Biochemist: Which surface of our target, the oxaloacetate decarboxylase alpha chain, does this nanobody cover? Here are the two starting sequences, numbered sequentially along each chain rather than by an antibody scheme.
Target: MSNKVETLGPVIGAFLKYEATPLTRVAATAAKGTKAGTFVDAPLRDGKKLLALTDEDGGKVLVQPHNCVIDLSLVKAADVNAAASTGGNLEGLKKDGDPYGIVYQGTPQA
Starting nanobody: EVQLVESGGGLVQAGGSLRLSCVASGIILESNFMAWYRQPPGNERDWVATIHRERTFYADSVKGRFTVSRDNAKNTLYLQMNSLEPEDTATYYCWDGENPIWGQGTLVTVSS

In silico complex, binder last:
């Protein structure tokens, strides 16, 4: 049994700083090769994107759609800007999260 | 049936302090994921602070000046605001993420 597990990539805790409960995590469809720390569509959101907490495996990534604190310090600013539903910037992304209790903190990487 | 009612807003001079309260009915707040947001006049609503159990988180603009806390005996969430600045002028809203509901808001005006 091959262990293709980790030690080089970010773990969920690198992005998900806090959450009310892991019971609200969702597996979201993602393209092959999608990396943790990039944004994906999630079927539980109104067309808005969520941060992938894991690398894609079997066509899925893990996301937290509710009541959490996300650290953006390992996330590219270009990805933040592209993910925002309005404004094309960090403030737009923060607004996307507000109704769901998703708090974005940290400075994205240039 | 579930309601959040904010109070404690008012007019205060820069450098002053104010304590906002959010009283809940129909739910027990003890361990809920709760937050304060604010909406400056003519602007969009911004996150201020979050509390869940013993953990607290703050927006950079208020860190060190504001403290979120709760009193479980009174089923009340608080926001202590110190060293107030004119930029803190806003309607402040309490939010419970586990029902997801908002309060009606309480206005804070900080004069220079």
């Amino acid at each position: 049994m091959s262990n293709k597990v980790e030690t080089l990539g970010p773990v969920i805790g690198a992005f998900l700083k806090y959450e009310a409960t892991p019971l609200t995590r969702v597996a979201a469809t993602a393209a092959k090769g999608t990396k943790a720390g990039t944004f994906v569509d999630a079927p539980l959101r109104d067309g808005k994107k969520l941060l992938a907490l894991t690398d894609e495996d079997g066509g899925k990534v893990l996301v937290q759609p509710h009541n959490c604190v996300i650290d953006l310090s390992l996330v590219k600013a270009a990805d933040v800007n592209a993910a925002a539903s309005t404004g094309g910037n960090l403030e737009g992304l923060k607004k996307d999260g507000d109704p769901y209790g998703i708090v974005y903190q940290g400075t994205p990487q240039a | 049936e579930v309601q959040l009612v904010e109070s404690g807003g008012g007019l205060v001079q820069a450098g002053g302090s104010l304590r906002l309260s959010c009283v809940a009915s129909g739910i027990i707040l003890e361990s809920n994921f709760m937050a304060w947001y604010r909406q400056p006049p003519g602007n969009e609503r911004d996150w201020v602070a979050t509390i869940h159990r013993e953990r607290t988180f703050y927006a950079d603009s208020v860190k060190g000046r504001f403290t979120v806390s709760r009193d479980n005996a009174k089923n009340t969430l608080y926001l202590q605001m110190n060293s107030l600045e004119p930029e803190d002028t806003a309607t402040y809203y309490c939010w419970d993420g586990e029902n997801p509901i908002w309060g009606q808001g309480t206005l804070v005006t900080v004069s220079s």

Structural biologist: It covers a patch built from strands, loops and a short helical stretch. CDR1 and CDR2 sit over the target's Tyr18 and Ala20, with the binder's Phe33 reaching Asn67 and its Phe57 reaching Val69. The binder's His52 hydrogen-bonds to Tyr18 through both backbone and side chain. In CDR3, Trp95 packs against the target's Tyr100 and Gly101, and the backbone of Gly97 hydrogen-bonds to Asn67. The framework helps too: Asp46 forms a salt bridge with the target's Lys95, despite having Glu91 nearby, Tyr37 hydrogen-bonds to the backbone of Asp98, and Trp47 lies on Val103 and Gln105. Structures and binding outcomes here are all computed, not measured: plausible, but only predictions.

Biochemist: Start with p.Arg55His in CDR2, where the arginine lies against the target's Tyr18. Is predicted binding stronger or weaker?

Structural biologist: Stronger, by the prediction, so this mutant becomes the baseline. His55 still packs on Tyr18. A compact, polar ring may suit that tyrosine better than a long, flexible charged chain, though that is an inference.

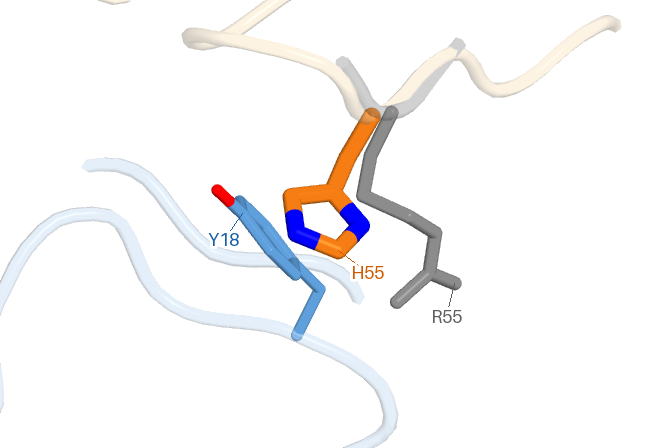
Close-up of p.Arg55His with the target's Tyr18; the old side chain is gray, the new one orange and the target residue blue. Each close-up shows one of several predicted models, with close polar atoms joined by dashes; the discussion ignores those that don't recur across predictions.

Biochemist: Next is p.Phe57Leu, also in CDR2. Phe57 sits on the target's Tyr18 and Val69. After the swap, how well does the binder bind?

Structural biologist: Probably far less well than before, so the His55 baseline stays. The model can't place this mutant reliably, so its new contacts are unknown. Leucine is smaller and has no aromatic ring, which probably leaves Tyr18 and Val69 poorly covered.

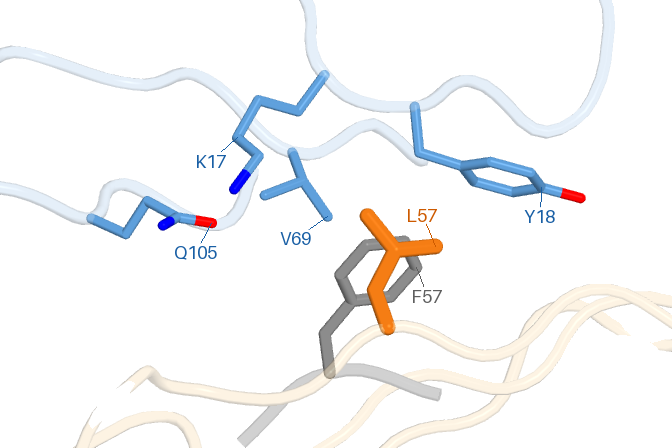
Close-up of p.Phe57Leu with the target's Lys17, Tyr18, Val69 and Gln105.

Biochemist: Now a group: p.Leu29Ile + p.Ser31Leu in CDR1 and p.Arg53Glu + p.His55Phe in CDR2. Would it tighten or loosen the grip on the target?

Structural biologist: Loosen it, and by a wide margin, according to the prediction. The baseline is unchanged. Of the four original residues, only His55 has a steady contact, on Tyr18. The mutant has no trustworthy predicted pose, so we can't say which swap does the harm. Reversing the charge at 53 and adding greasy side chains at 31 and 55 are all possible contributors.

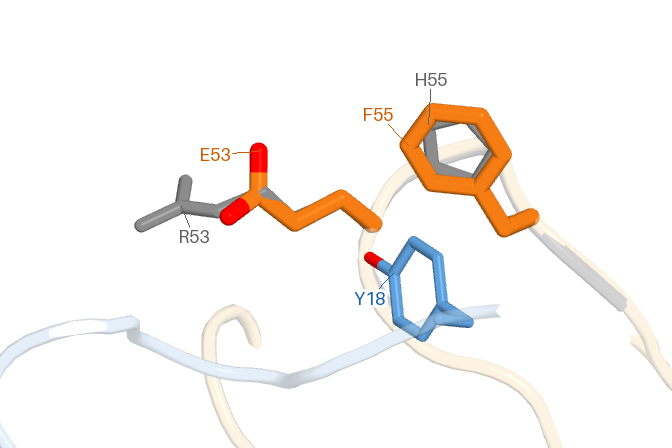
Close-up of p.His55Phe and p.Arg53Glu, with the variant laid onto the earlier design's pose and the target's Tyr18 drawn.

Biochemist: How would you classify p.His55Met + p.Phe57Leu in CDR2: affinity-enhancing, affinity-reducing or neutral?

Structural biologist: Affinity-reducing, as predicted, and we keep the baseline. Met55 still packs on Tyr18, but Leu57 touches only Val69, where Phe57 covered Tyr18 as well. Elsewhere, the binder's Glu44 loses its packing on Lys95, and Tyr58 loses its backbone hydrogen bond to Gln105. The smaller residue at 57 may account for part of this, but the two swaps can't be separated.

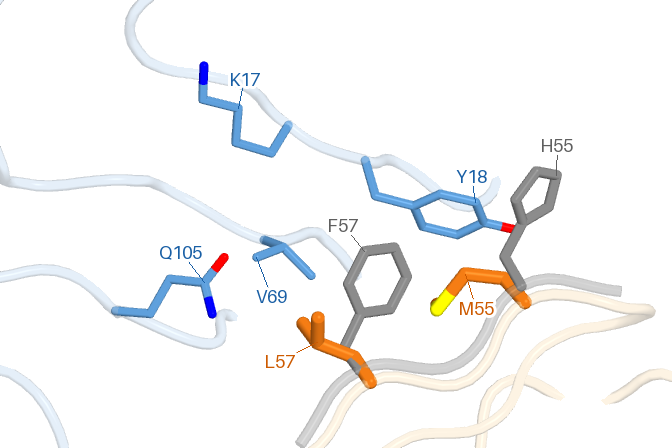
Close-up of p.Phe57Leu and p.His55Met with the target's Lys17, Tyr18, Val69 and Gln105.

Biochemist: Take p.Tyr58Gly + p.Ala59Leu, at the end of CDR2. Tyr58 makes that backbone hydrogen bond to Gln105, and Ala59 only grazes the same residue. Is the mutant an improvement or a regression?

Structural biologist: A regression in the prediction, so it isn't carried forward. Gly58 keeps just a faint contact with Gln105, and Leu59 has no steady contact at all. Glycine's flexibility may make the backbone harder to hold in place for that hydrogen bond.

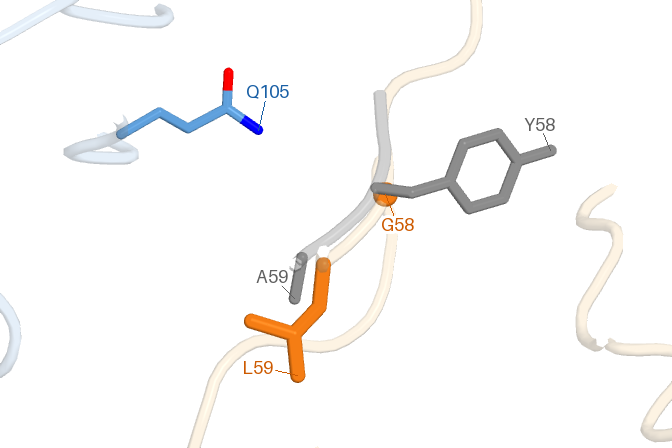
Close-up of p.Tyr58Gly and p.Ala59Leu with the target's Gln105.

Biochemist: What about complex formation with p.Phe33Ala + p.Thr50Val + p.His52Tyr + p.Glu98Ser? That spans all three CDRs.

Structural biologist: It is predicted to be strongly disfavoured, and the baseline holds. In the baseline, Phe33 packs on Tyr18, Ala20, Asn67 and Cys68, while His52 has its hydrogen bonds to Tyr18. Thr50 and Glu98 make only marginal contact, with Val103 and Asn67. No reliable pose emerges for the mutant. Trimming Phe33 to alanine removes a lot of buried surface, a likely contributor, but the blame can't be assigned to one swap.

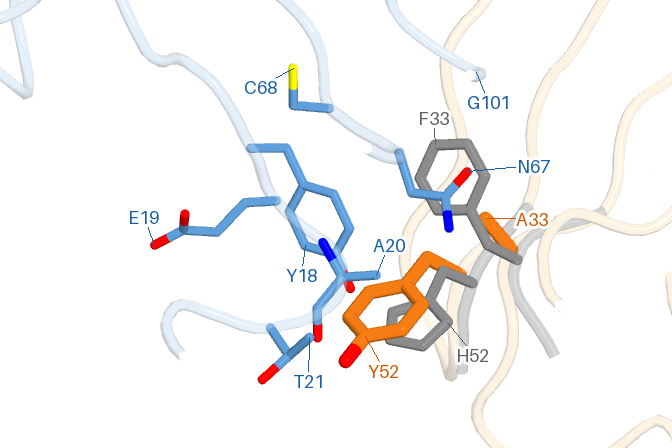
Close-up of p.His52Tyr and p.Phe33Ala, with the variant laid onto the earlier design's pose and the target's Tyr18, Glu19, Ala20, Thr21, Asn67, Cys68 and Gly101 drawn.

Biochemist: A single swap now: p.Glu54Gly in CDR2, at a residue with no steady target contact. Stronger or weaker?

Structural biologist: Weaker, the prediction says, so Glu54 stays in the baseline. Neither residue touches the target steadily, so contacts don't explain the result. Glycine may loosen the loop, but that is a guess.

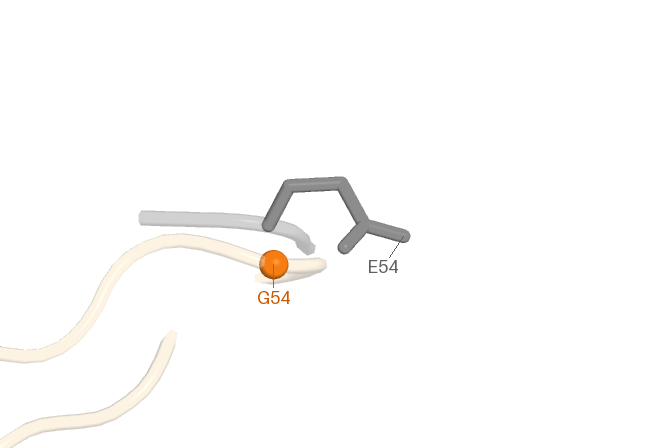
Close-up of p.Glu54Gly; no target residue is close enough to be drawn.

Biochemist: And p.Asn99Thr in CDR3, another position without a steady contact? How well does that mutant bind?

Structural biologist: Probably much less well than the baseline, which we keep. The model finds no dependable pose for it. Asn99 had no contact to lose, so the interface offers no explanation.

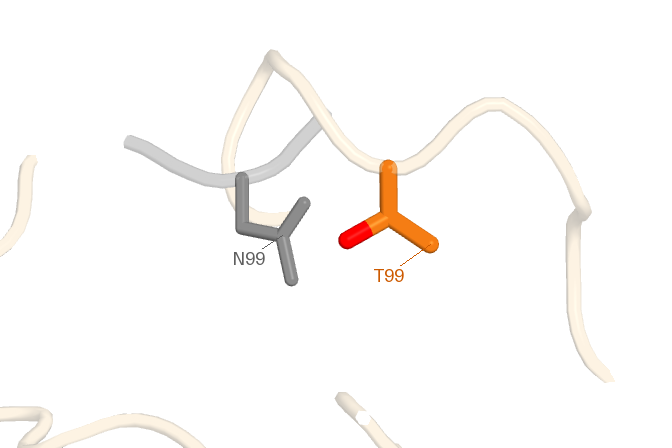
Close-up of p.Asn99Thr, with the variant laid onto the earlier design's pose; no target residue is close enough to be drawn.

Biochemist: Consider p.Leu29Ile + p.Ser31Leu + p.His52Tyr + p.His55Phe, across CDR1 and CDR2. Tighter or looser?

Structural biologist: Much looser, if the prediction holds, and the baseline stands. Three of these swaps also appeared in the group with p.Arg53Glu. Here His52, with its hydrogen bonds to Tyr18, is replaced too. Tyrosine is bulkier and may not fit that spot, but with the pose unresolved, no single swap can be blamed.

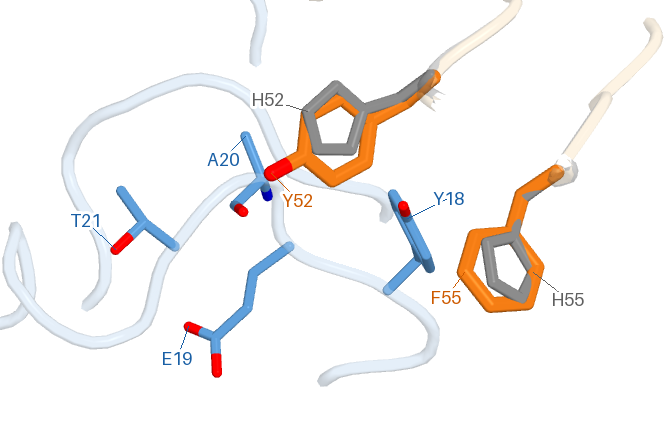
Close-up of p.His52Tyr and p.His55Phe, with the variant laid onto the earlier design's pose and the target's Tyr18, Glu19, Ala20 and Thr21 drawn.

Biochemist: Classify p.Phe33Tyr + p.Phe57Leu + p.Ala59Phe + p.Pro100Ser, which touches CDR1, CDR2 and CDR3.

Structural biologist: Strongly affinity-reducing, by prediction, so nothing changes in the baseline. This group includes p.Phe57Leu, which was predicted to be very damaging by itself and may be enough to explain the loss. The mutant's pose is too uncertain to show what Tyr33, Phe59 or Ser100 does.

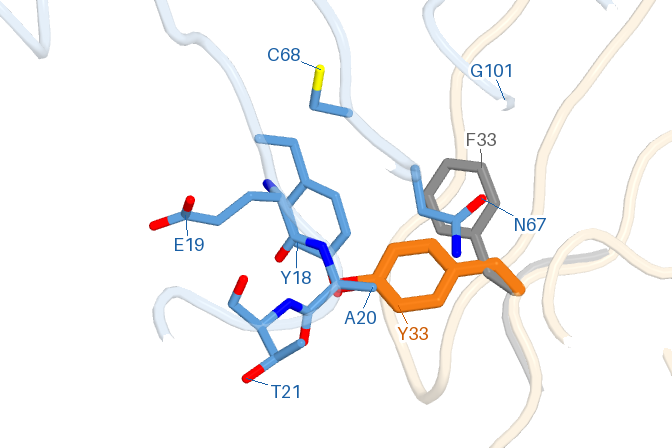
Close-up of p.Phe33Tyr, with the variant laid onto the earlier design's pose and the target's Tyr18, Glu19, Ala20, Thr21, Asn67, Cys68 and Gly101 drawn.

Biochemist: Now p.Glu54Gly + p.Pro100Arg. Pro100, in CDR3, has no steady contact. Improvement or regression?

Structural biologist: A regression, on the predicted ranking, and the baseline remains. Yet Arg100 gains contacts: it hydrogen-bonds to the target's His66 and packs on His66 and Tyr100. Gly54 was unfavourable alone, and the new contacts apparently don't make up for it.

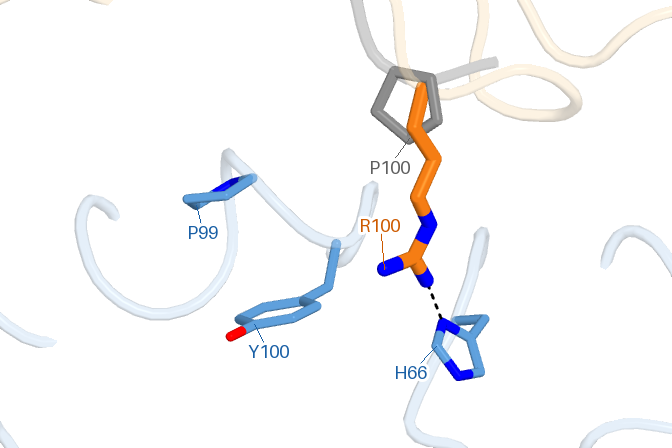
Close-up of p.Pro100Arg with the target's His66, Pro99 and Tyr100.

Biochemist: How does complex formation fare with p.Phe33Arg + p.His55Leu + p.Phe57Tyr + p.Tyr58His in CDR1 and CDR2?

Structural biologist: It is predicted to be heavily disfavoured, leaving the baseline as it was. All four original residues contact the target, and the mutant has no credible pose. Putting a charged arginine where Phe33 packs is a plausible problem, though the other swaps may matter as much.

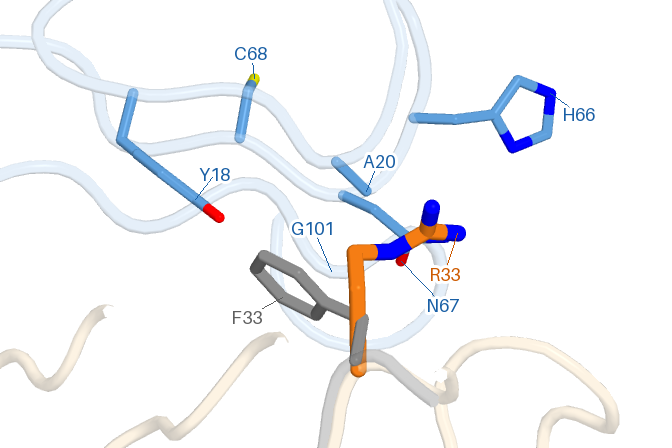
Close-up of p.Phe33Arg, with the variant laid onto the earlier design's pose and the target's Tyr18, Ala20, His66, Asn67, Cys68 and Gly101 drawn.

Biochemist: Stronger or weaker for p.Phe33Val + p.Phe57Leu + p.Glu98Lys + p.Pro100Thr?

Structural biologist: Far weaker, in the prediction, so we stay with the baseline. Both aromatic anchors, Phe33 and Phe57, shrink to aliphatic residues, which probably costs packing. With no clear pose, the effects of Lys98 and Thr100 remain unknown.

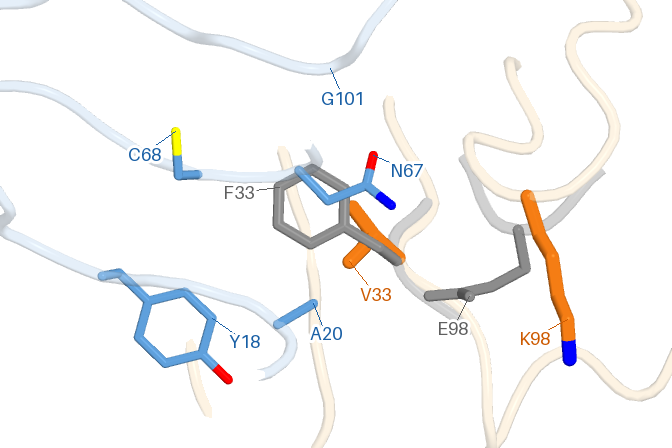
Close-up of p.Phe33Val and p.Glu98Lys, with the variant laid onto the earlier design's pose and the target's Tyr18, Ala20, Asn67, Cys68 and Gly101 drawn.

Biochemist: After p.Thr50Gly + p.Tyr58Phe in CDR2, how well does the binder bind?

Structural biologist: Probably far less well than the baseline, which is retained. Thr50 only brushed Val103, and Tyr58 bonded to Gln105 through its backbone, which phenylalanine could in principle still do. So the contacts don't settle it. Added flexibility from Gly50 is one possibility.

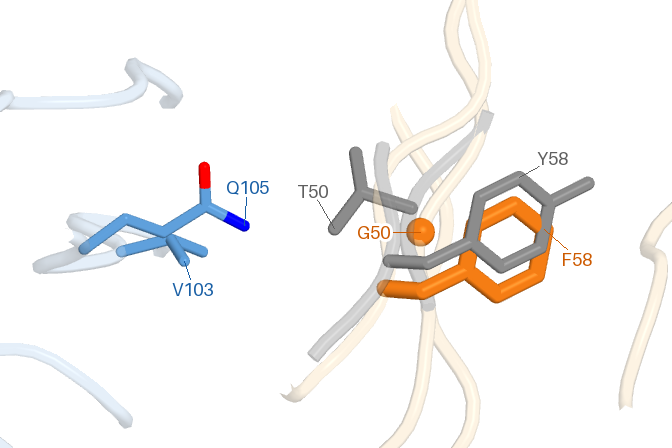
Close-up of p.Tyr58Phe and p.Thr50Gly with the target's Val103 and Gln105.

Biochemist: Would p.His55Phe + p.Tyr58Lys tighten or loosen the grip?

Structural biologist: Loosen it, most likely, so the baseline keeps His55 and Tyr58. Phe55 still packs on Tyr18, and Lys58 keeps the backbone hydrogen bond to Gln105. The listed contacts survive, so they can't explain the loss. Losing the polar ring at 55 or the aromatic one at 58 may matter.

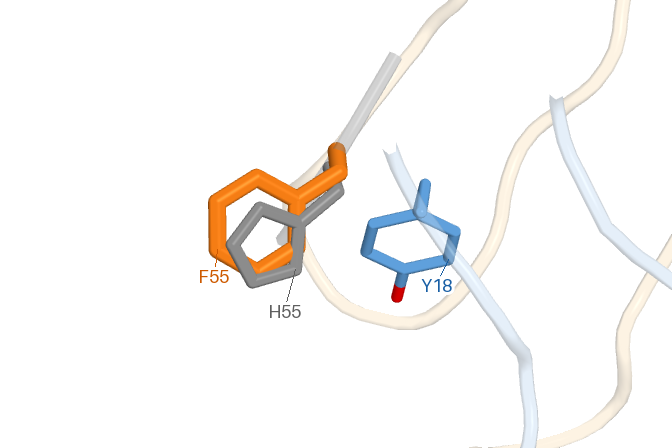
Close-up of p.His55Phe with the target's Tyr18.

Biochemist: Classify p.Leu29Val + p.Glu98Asn, one swap in CDR1 and one in CDR3.

Structural biologist: Affinity-enhancing, as predicted, and this mutant is the new baseline. Val29 has no steady contact, as with Leu29, and Asn98 stays only marginally close to the target's Asn67. A neutral amide may sit more easily there than a negative charge, but the pair can't be separated.

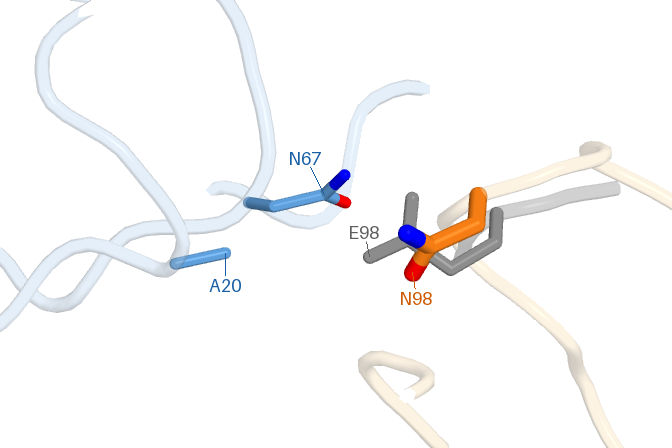
Close-up of p.Glu98Asn with the target's Ala20 and Asn67.

Biochemist: On that baseline, try p.Ile28Thr + p.Glu54Gly + p.Asn99Thr + p.Pro100Arg. Improvement or regression?

Structural biologist: An improvement, by prediction, and it is carried forward. Arg100 hydrogen-bonds to His66 and packs on Tyr100, where Pro100 barely met Pro99. Thr28, Gly54 and Thr99 make no steady contact. Arg100's new contacts are the likeliest help, but the group shares the credit.

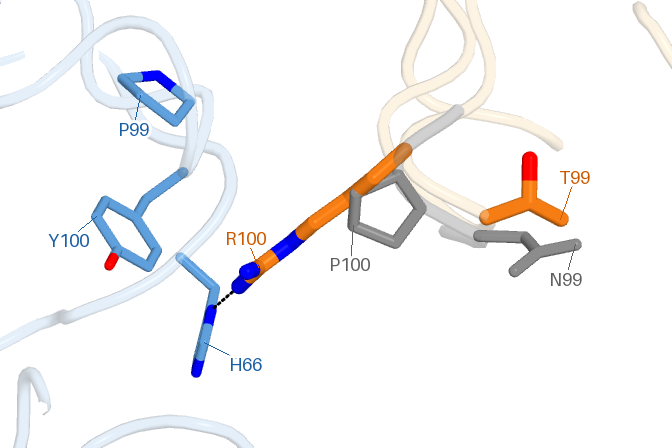
Close-up of p.Pro100Arg and p.Asn99Thr with the target's His66, Pro99 and Tyr100.

Biochemist: That was the last mutant. Which design comes out on top?

Structural biologist: This last one, predicted to bind far better than the start, with a confidently modelled interface.
Final nanobody: EVQLVESGGGLVQAGGSLRLSCVASGITVESNFMAWYRQPPGNERDWVATIHRGHTFYADSVKGRFTVSRDNAKNTLYLQMNSLEPEDTATYYCWDGNTRIWGQGTLVTVSS

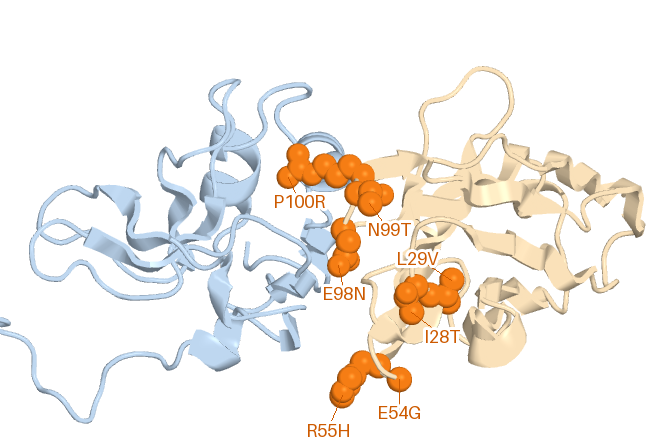
The whole final complex, with the target in pale blue, the binder in pale orange and the side chains that differ from the start as orange spheres.

Biochemist: So what does this target want from a binder?

Structural biologist: The predictions favor an aromatic Phe57 over Tyr18 and Val69; leucine there is damaging even alone. They also favor keeping Phe33 and His52, although their replacements were only tried in groups. At 55, facing Tyr18, histidine beats arginine directly, while phenylalanine, methionine and leucine appear only in losing groups. Tyr58 is best left alone: every group that changes it loses, even when the backbone hydrogen bond survives.

In CDR3, asparagine at 98 and arginine at 100 look promising, the latter for reaching His66 and Tyr100, but neither is isolated. Gly54 and Thr99 each look unfavourable alone on the earlier baseline yet sit in the best design, so their value seems to depend on context. Trp95, Gly97 and the framework contacts around Lys95 and Asp98 were never changed; keeping them is prudent, not proven. Above all, avoid shrinking the aromatic anchors or changing several contact residues at once.